User: How can a helical minibinder grip a site where exposed aromatic rings and glycine-rich strands lie among charged side chains? The target is a single-stranded DNA-binding protein from Flavobacteriales.

Target sequence: MDIIGNIYSREAAEQKTETFRVQKFMLDASYFDNYTQTNRENFLKMQVKNAGIEKLAAIPDGSRVKVFFSIDGGFYDKGDGTKGHAQNLSAFNFEVIKLAENKPATPAAPAPQETDF

Starting binder: SNDSEDAKRFLNFLEFVFNPIDDEDFEAVANIINSLARRFPALAARFRTHMQRIKDQLRKVMANGGSEEEVNALENLVAALYTAVEEVAKAQ

Predicted starting complex, target first:
Amino acid sequence: MDIIGNIYSREAAEQKTETFRVQKFMLDASYFDNYTQTNRENFLKMQVKNAGIEKLAAIPDGSRVKVFFSIDGGFYDKGDGTKGHAQNLSAFNFEVIKLAENKPATPAAPAPQETDF
Amino acid sequence: SNDSEDAKRFLNFLEFVFNPIDDEDFEAVANIINSLARRFPALAARFRTHMQRIKDQLRKVMANGGSEEEVNALENLVAALYTAVEEVAKAQ
């Protein structure tokens, strides 16, 4: 499966086991709805695993990408006889459409400078 | 036999536990661990010590409000189970 959007944010990568790393990120896949002529918000929490972390690391926040991903979902039994549900959106590859432009860091307000006599 | 295939399915289901741990939803963690044992009884029996350590740590976390050290210990025990089952998934 694939979807186009902008990298909105990312969390720090986490080492879950010696061989398994995961990093969560948010994709802004908001789109223009031609039927209503309005923008529809669509923010997707996704994850990358292992080598995918390095692929995401090459892509700055704000970049527009095509994300290739899979959906994993499962039911589990609760103690009360009902079922819970778990779901992950797992990105495994990226195609960069446009890299974000680097904005200069906003400088900290300068300390008041002493005036020379 | 397809012990390696069952181990891969076990690992895929076990991966669901990490987000609930991060979210401090320890009831979901307990329910997923119990569901693993029901879905994969042979693997749960093979790794009974790992499963029991996770259950014991879960009870401690749930009783004590889940300090950072206690939650990290829980995640480490889950990681140990994952690593142990991963060796079965590789052995064909």
């Amino acid at each position: 499966m694939d979807i186009i959007g902008n990298i909105y944010s990312r969390e720090a990568a986490e080492q879950k086991t010696e061989t398994f790393r995961v990093q969560k990120f948010m994709l802004d896949a908001s789109y223009f709805d031609n039927y209503t002529q309005t923008n529809r918000e669509n923010f997707l929490k996704m994850q990358v695993k292992n080598a995918g972390i390095e692929k995401l690391a090459a892509i700055p926040d704000g970049s527009r990408v095509k994300v290739f991903f899979s959906i994993d979902g499962g039911f589990y039994d609760k103690g009360d006889g009902t079922k819970g549900h778990a779901q992950n959106l797992s990105a495994f590859n990226f195609e960069v459409i446009k890299l974000a432009e680097n904005k200069p860091a906003t400088p900290a307000a300068p300390a008041p400078q002493e005036t020379d006599f | 036999s397809n012990d390696s295939e069952d181990a891969k399915r076990f690992l895929n289901f076990l991966e669901f536990v990490f987000n609930p741990i991060d979210d401090e939803d320890f009831e979901a963690v307990a329910n997923i661990i119990n569901s693993l044992a029901r879905r994969f009884p042979a693997l749960a029996a093979r790794f009974r010590t790992h499963m029991q350590r996770i259950k014991d740590q879960l009870r401690k976390v749930m009783a004590n409000g889940g300090s950072e050290e206690e939650v990290n210990a829980l995640e480490n025990l889950v990681a140990a189970l994952y690593t142990a089952v991963e060796e079965v998934a590789k052995a064909q």

Model: It has to cover those rings while finding partners for the nearby charges and open backbone. The structures and outcomes here are computed, with effects judged from interface scores rather than by experiment.

User: What do the swaps I32V and S35F do?

Model: Binder Ile32 and Ser35, in helix 2, both rest against target Tyr76, and the serine hydrogen-bonds to the target's Asp77 backbone. This variant is expected to be a weaker binder, so the start remains the baseline. No reliable pose emerges, but valine may cover the ring less well, or phenylalanine may crowd it.

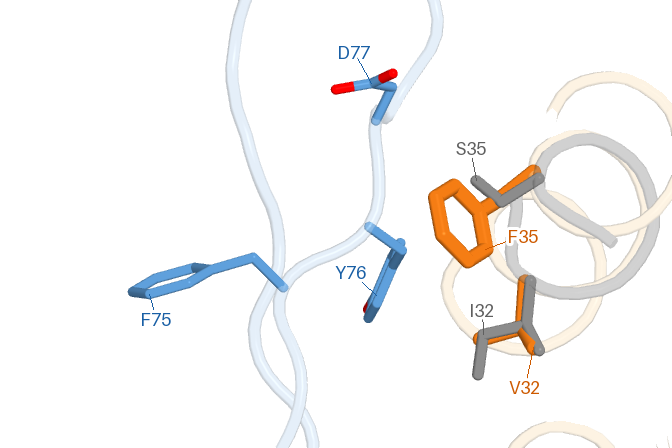
S35F and I32V near target Phe75, Tyr76 and Asp77, with old side chains gray, new ones orange and target residues blue. The close-ups each come from a single predicted structure, whose polar contacts are dashed; the text counts only contacts that most of the models share.

User: What about N19W with T83L?

Model: In helix 1, binder Asn19 hydrogen-bonds to target Lys24 and Asn88, while Thr83 in helix 4 grazes target Thr17. The pair is inferior by the score and is dropped. Its placement is uncertain, though replacing a small hydrogen-bonding amide with a bulky ring is a plausible cost.

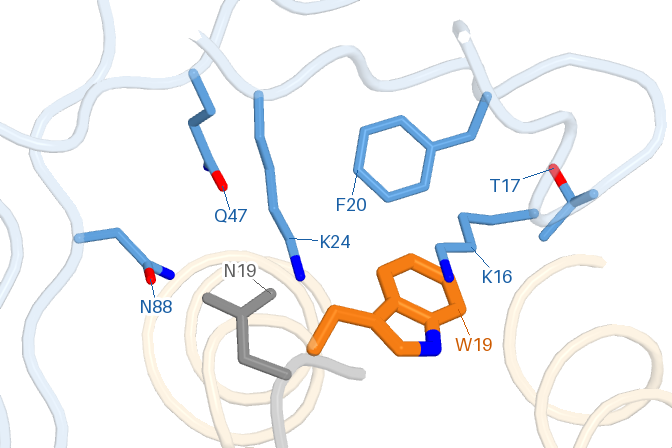
N19W, overlaid on the earlier pose, near target Lys24, Gln47 and Asn88.

User: And P20F with N31D?

Model: Binder Pro20 in helix 1 has no lasting contact, and Asn31 in helix 2 lies against target Tyr76 and Lys78. The result is expected to be a much stronger binder and becomes the baseline. The new phenylalanine meets target Tyr76 and Ala86, while the aspartate keeps the old neighbours and hydrogen-bonds to the target's Gly79 backbone. Added nonpolar contact, removal of a helical proline and negative charge near a lysine could all contribute.

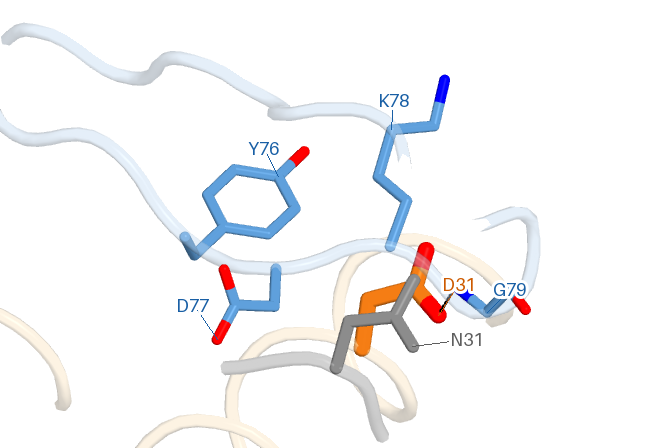
N31D beside target Tyr76, Lys78 and Gly79.

User: How do S35T and A73R fare?

Model: Binder Ser35 touches target Tyr76 and the Asp77 backbone, whereas Ala73 in helix 4 has no steady partner. This design is superior by the score, and both swaps carry forward. Threonine preserves the serine's contacts, and the arginine stays free. Target Gln47 switches its hydrogen bond from binder Asn19 to Glu15, while the Gly79 bond and a salt bridge to target Lys24 disappear. Threonine's methyl may improve the fit, but neither swap is tested alone.

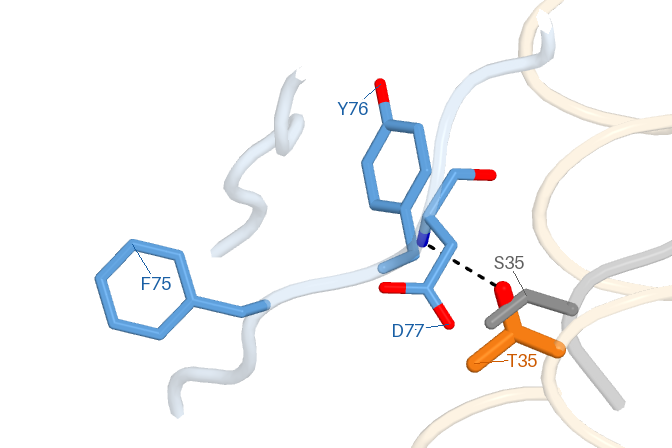
S35T beside target Phe75, Tyr76 and Asp77.

User: What happens with F16Y and E86A?

Model: Binder Phe16 in helix 1 covers target Gly73, Ala86, Gln87 and Asn88, and Glu86 in helix 4 hydrogen-bonds to target Thr19. A weaker binder is expected, so the baseline stands. Tyrosine keeps the packing and adds hydrogen bonds to the backbone of target Asp72 and Gly73, but alanine loses Thr19. That loss, or the cost of burying a hydroxyl, may outweigh the gains.

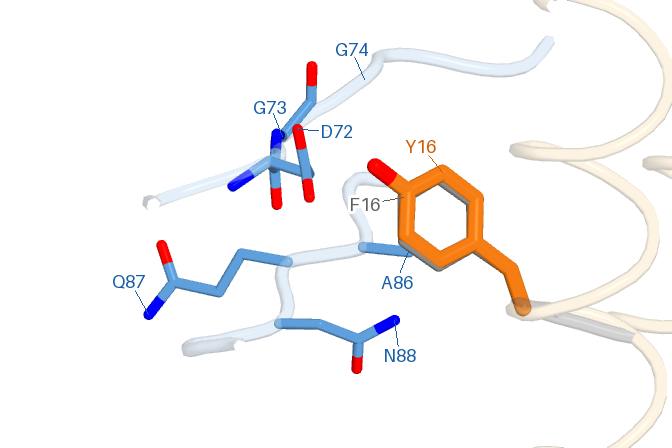
F16Y among target Asp72, Gly73, Ala86 and Asn88.

User: And the trial of E5R with Y82H?

Model: Binder Glu5 in helix 1 makes no steady contact, while Tyr82 in helix 4 leans on target Thr17 and Phe20. By the score, the variant is far inferior, and it is discarded. It cannot be placed reliably, but a smaller, more polar ring may cover that loop poorly.

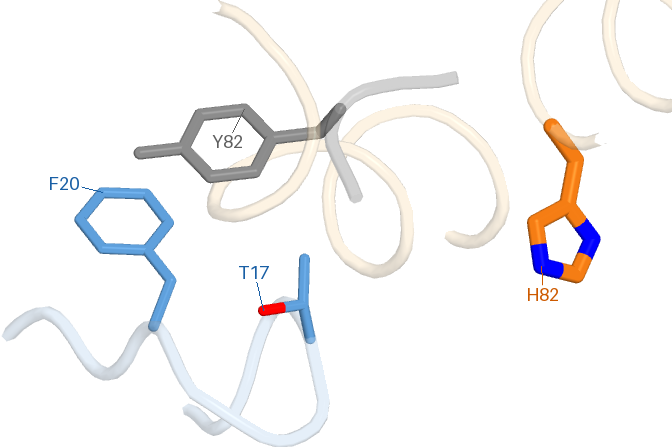
Y82H, overlaid on the earlier pose, near target Thr17 and Phe20.

User: What comes of N12M and F13Y?

Model: Both sit in binder helix 1, where Asn12 brushes target Asp72 and Phe13 skims target Gly74, Phe75 and Tyr76. The design is expected to be a stronger binder and takes over as the baseline. Methionine settles against target Asp72 and Gly73, while tyrosine lies on target Gly74 and hydrogen-bonds to the Phe75 backbone. Glycines leave a strand accessible, which probably suits these longer side chains, though their shares are unknown.

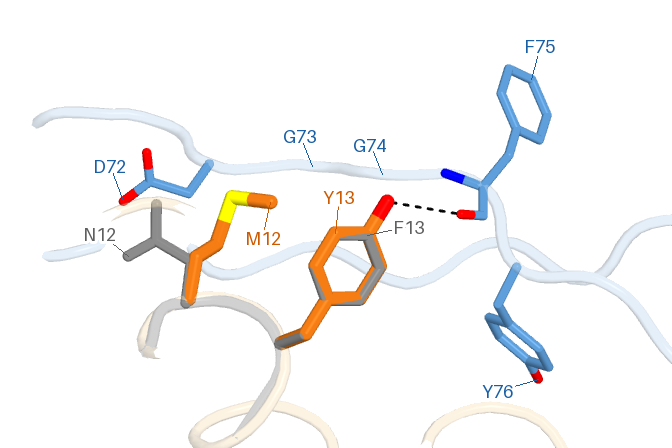
F13Y and N12M along target Asp72 through Tyr76.

User: What about E15A with D31N?

Model: Binder Glu15 in helix 1 touches target Phe20, hydrogen-bonds to target Gln47 and forms a salt bridge with target Lys49. Binder Asp31 meets target Tyr76 and Lys78. A much weaker binder is expected, and neither swap is kept. Alanine only grazes target Asn88, and asparagine retains Tyr76 but loses Lys78. Removing acids beside lysines likely costs electrostatic attraction.

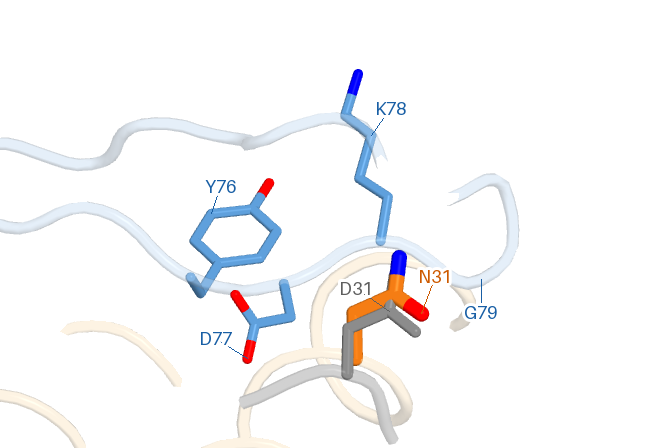
D31N beside target Tyr76, Lys78 and Gly79.

User: How do A42G and Y82W compare?

Model: Binder Ala42 in helix 3 has no regular partner, and binder Tyr82 covers target Thr17 and Phe20. The score is about level, leaving the baseline in place. Tryptophan covers the same pair and glycine gains no contact, suggesting that another large aromatic can serve at this loop.

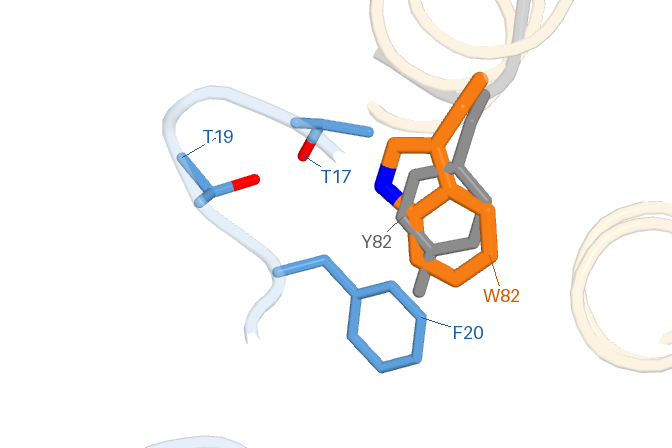
Y82W near target Thr17, Thr19 and Phe20.

User: And E70D with T83D?

Model: In binder helix 4, Glu70 lacks a steady contact and Thr83 just reaches target Thr17. Predicted binding is essentially unchanged, so neither is adopted. Binder Asp70 stays free, while Asp83 presses against Thr17 and hydrogen-bonds to it. It also approaches target Glu18, whose repulsion may cancel the gain.

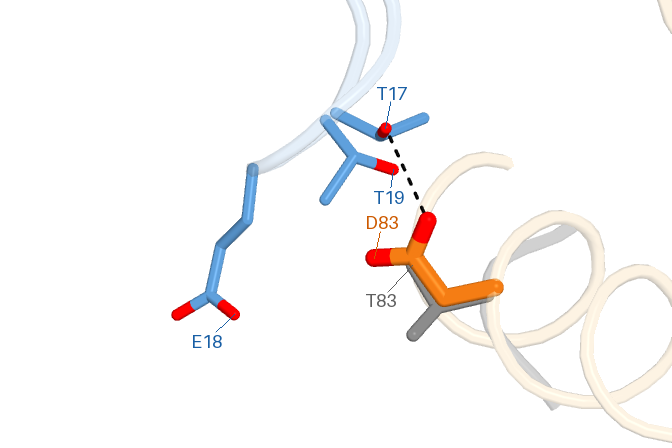
T83D near target Thr17, Glu18 and Thr19.

User: What do A28Y and I32F do?

Model: From binder helix 2, Ala28 lightly touches target Tyr76 and Ile32 sits against it. The variant is far inferior by the score and is set aside. Both new rings meet Tyr76, but binder Phe20 loses it, and hydrogen bonds to target Gln47 and Lys24 vanish. The added bulk probably displaces existing contacts.

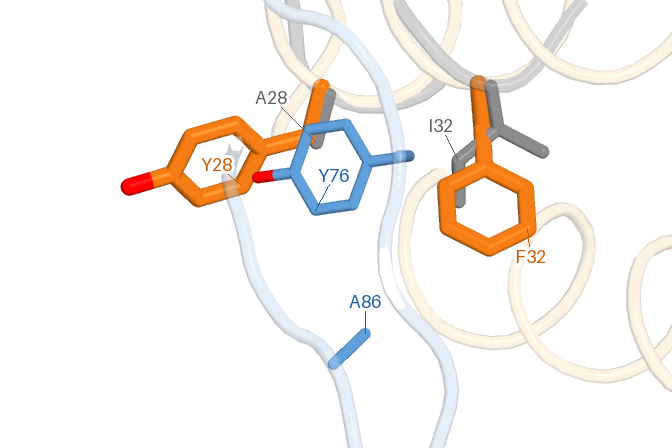
A28Y and I32F near target Tyr76 and Ala86, with the old binder overlaid on the new pose.

User: What about E75S and K90A?

Model: Binder Glu75 in helix 4 pairs with target Lys16 but also lies near target Glu14. Lys90, in the same helix, has no stable contact. The score stays about the same, as does the baseline. Neither new residue engages the target, so lost attraction and relieved repulsion may balance.

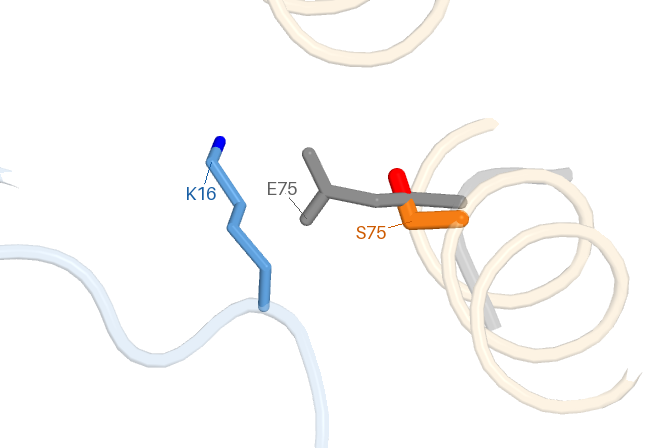
E75S near target Lys16.

User: And F47L with L77D?

Model: Neither binder Phe47 in helix 3 nor Leu77 in helix 4 steadily contacts the target. Similar binding is expected, and the swaps are not retained. Their replacements also stay off the interface, which probably explains the tie.

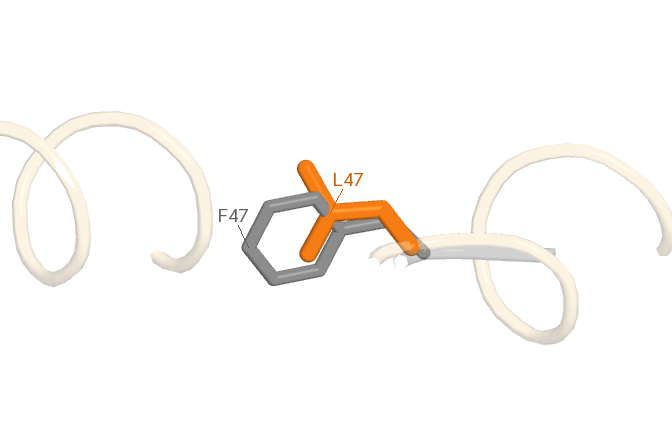
F47L, with no target residue close enough to draw.

User: How does F20E with Y82R turn out?

Model: Binder Phe20 rests on target Tyr76 and Ala86, and binder Tyr82 on the target's Thr17 and its own Phe20. This variant is expected to be a far weaker binder, so the baseline holds. There is no dependable pose, but putting charges at two aromatic contacts plausibly spoils the packing at either or both.

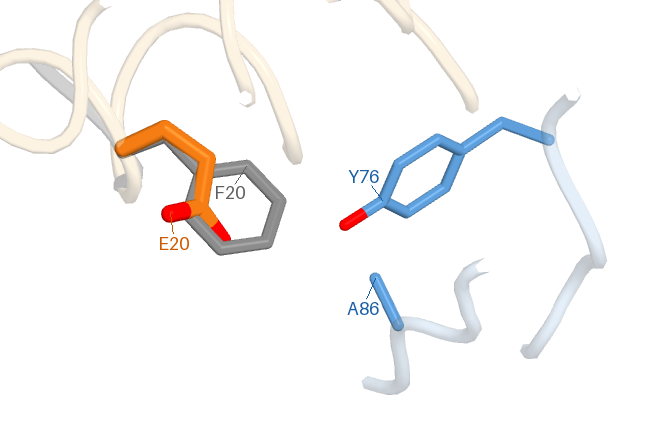
F20E, overlaid on the earlier pose, near target Tyr76 and Ala86.

User: And F20Y with I32A?

Model: Binder Phe20 and Ile32 share target Tyr76, with the phenylalanine also reaching target Ala86. By the score this pair is greatly inferior, and it is dropped. Tyrosine keeps both contacts, but alanine scarcely reaches Tyr76, and hydrogen bonds from binder Glu15 and Arg39 are lost. Reduced cover of Tyr76 is a likely cause, although the new hydroxyl may also cost something.

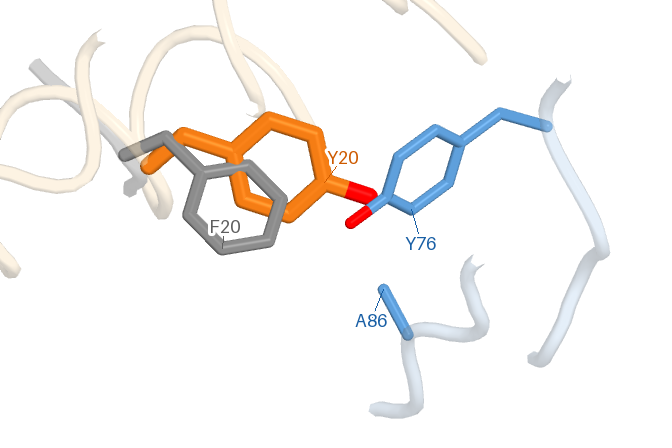
F20Y beside target Tyr76 and Ala86.

User: What happens with E15G and D31A?

Model: Binder Glu15 engages target Phe20, Gln47 and Lys49, while binder Asp31 adjoins target Tyr76 and Lys78. The expectation is a weaker binder, and the baseline stays. Glycine merely brushes target Asn88, and alanine keeps only Tyr76. Losing the acids again seems costly, though the contacts do not explain why the penalty is smaller than with E15A and D31N.

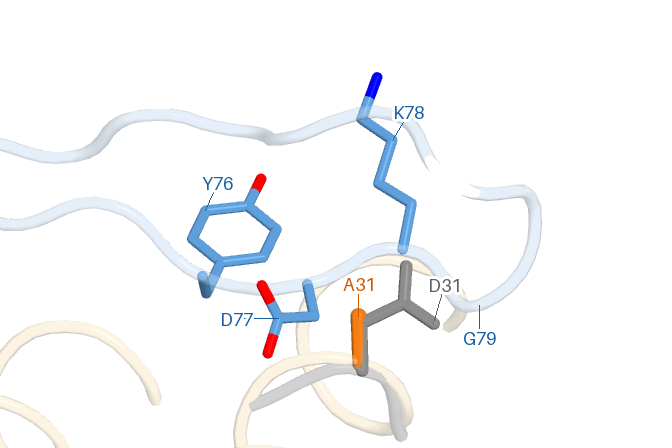
D31A beside target Tyr76, Lys78 and Gly79.

User: What about F18H with A79N?

Model: Binder Phe18 in helix 1 lies against target Lys16 and Phe20, while Ala79 in helix 4 skims target Lys16 and Thr17. The design is inferior by the score and is not kept. Asparagine packs against both its neighbours and hydrogen-bonds to the Lys16 backbone, but histidine loses target Phe20. Binder Tyr82 and Glu86 also release target Thr17 and Thr19, respectively, suggesting a looser fit on this loop.

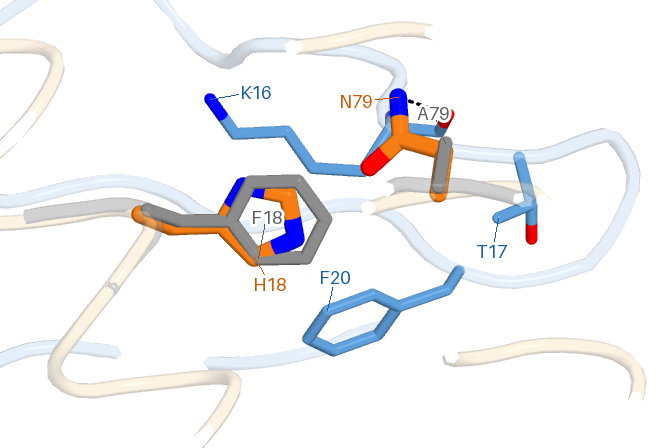
F18H and A79N near target Lys16, Thr17 and Phe20.

User: Which design is best overall, and what does this target want?

Model: The best carries N12M, F13Y, P20F, N31D, S35T and A73R. It is expected to be a much stronger binder than the start, and its interface is confidently modelled.

Final binder: SNDSEDAKRFLMYLEFVFNFIDDEDFEAVADIINTLARRFPALAARFRTHMQRIKDQLRKVMANGGSEEEVNRLENLVAALYTAVEEVAKAQ

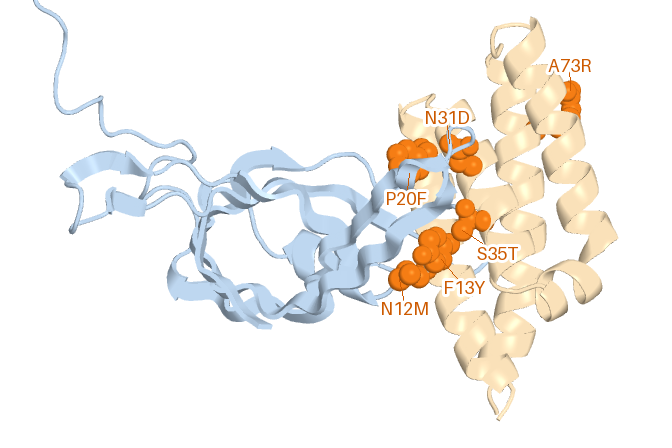
The final complex, with the target pale blue, the binder pale orange and side chains that differ from the start as orange spheres.

The predictions favor covering two target rings. Around target Tyr76, they favor binder Phe20, a medium-sized nonpolar Ile32 and a compact, hydrogen-bonding Thr35. Against target Phe20, they favor binder Phe18 and a large aromatic at position 82, either tyrosine or tryptophan.

Around those patches, the preferred binder has acids at positions 15 and 31, near target Lys49 and Lys78, and an amide at 19 for target Lys24 and Asn88. Binder Met12, Tyr13 and Phe16 cover the glycine-rich strand, and binder Glu86 reaches target Thr19.

The predictions argue against crowding target Tyr76, shrinking binder Ile32, removing the acids at 15 and 31, or replacing the contacting aromatics with histidine or charged residues. Extra hydrogen bonds do not reliably help when other contacts are lost. Because the swaps come in pairs, each preference at a single position remains an inference.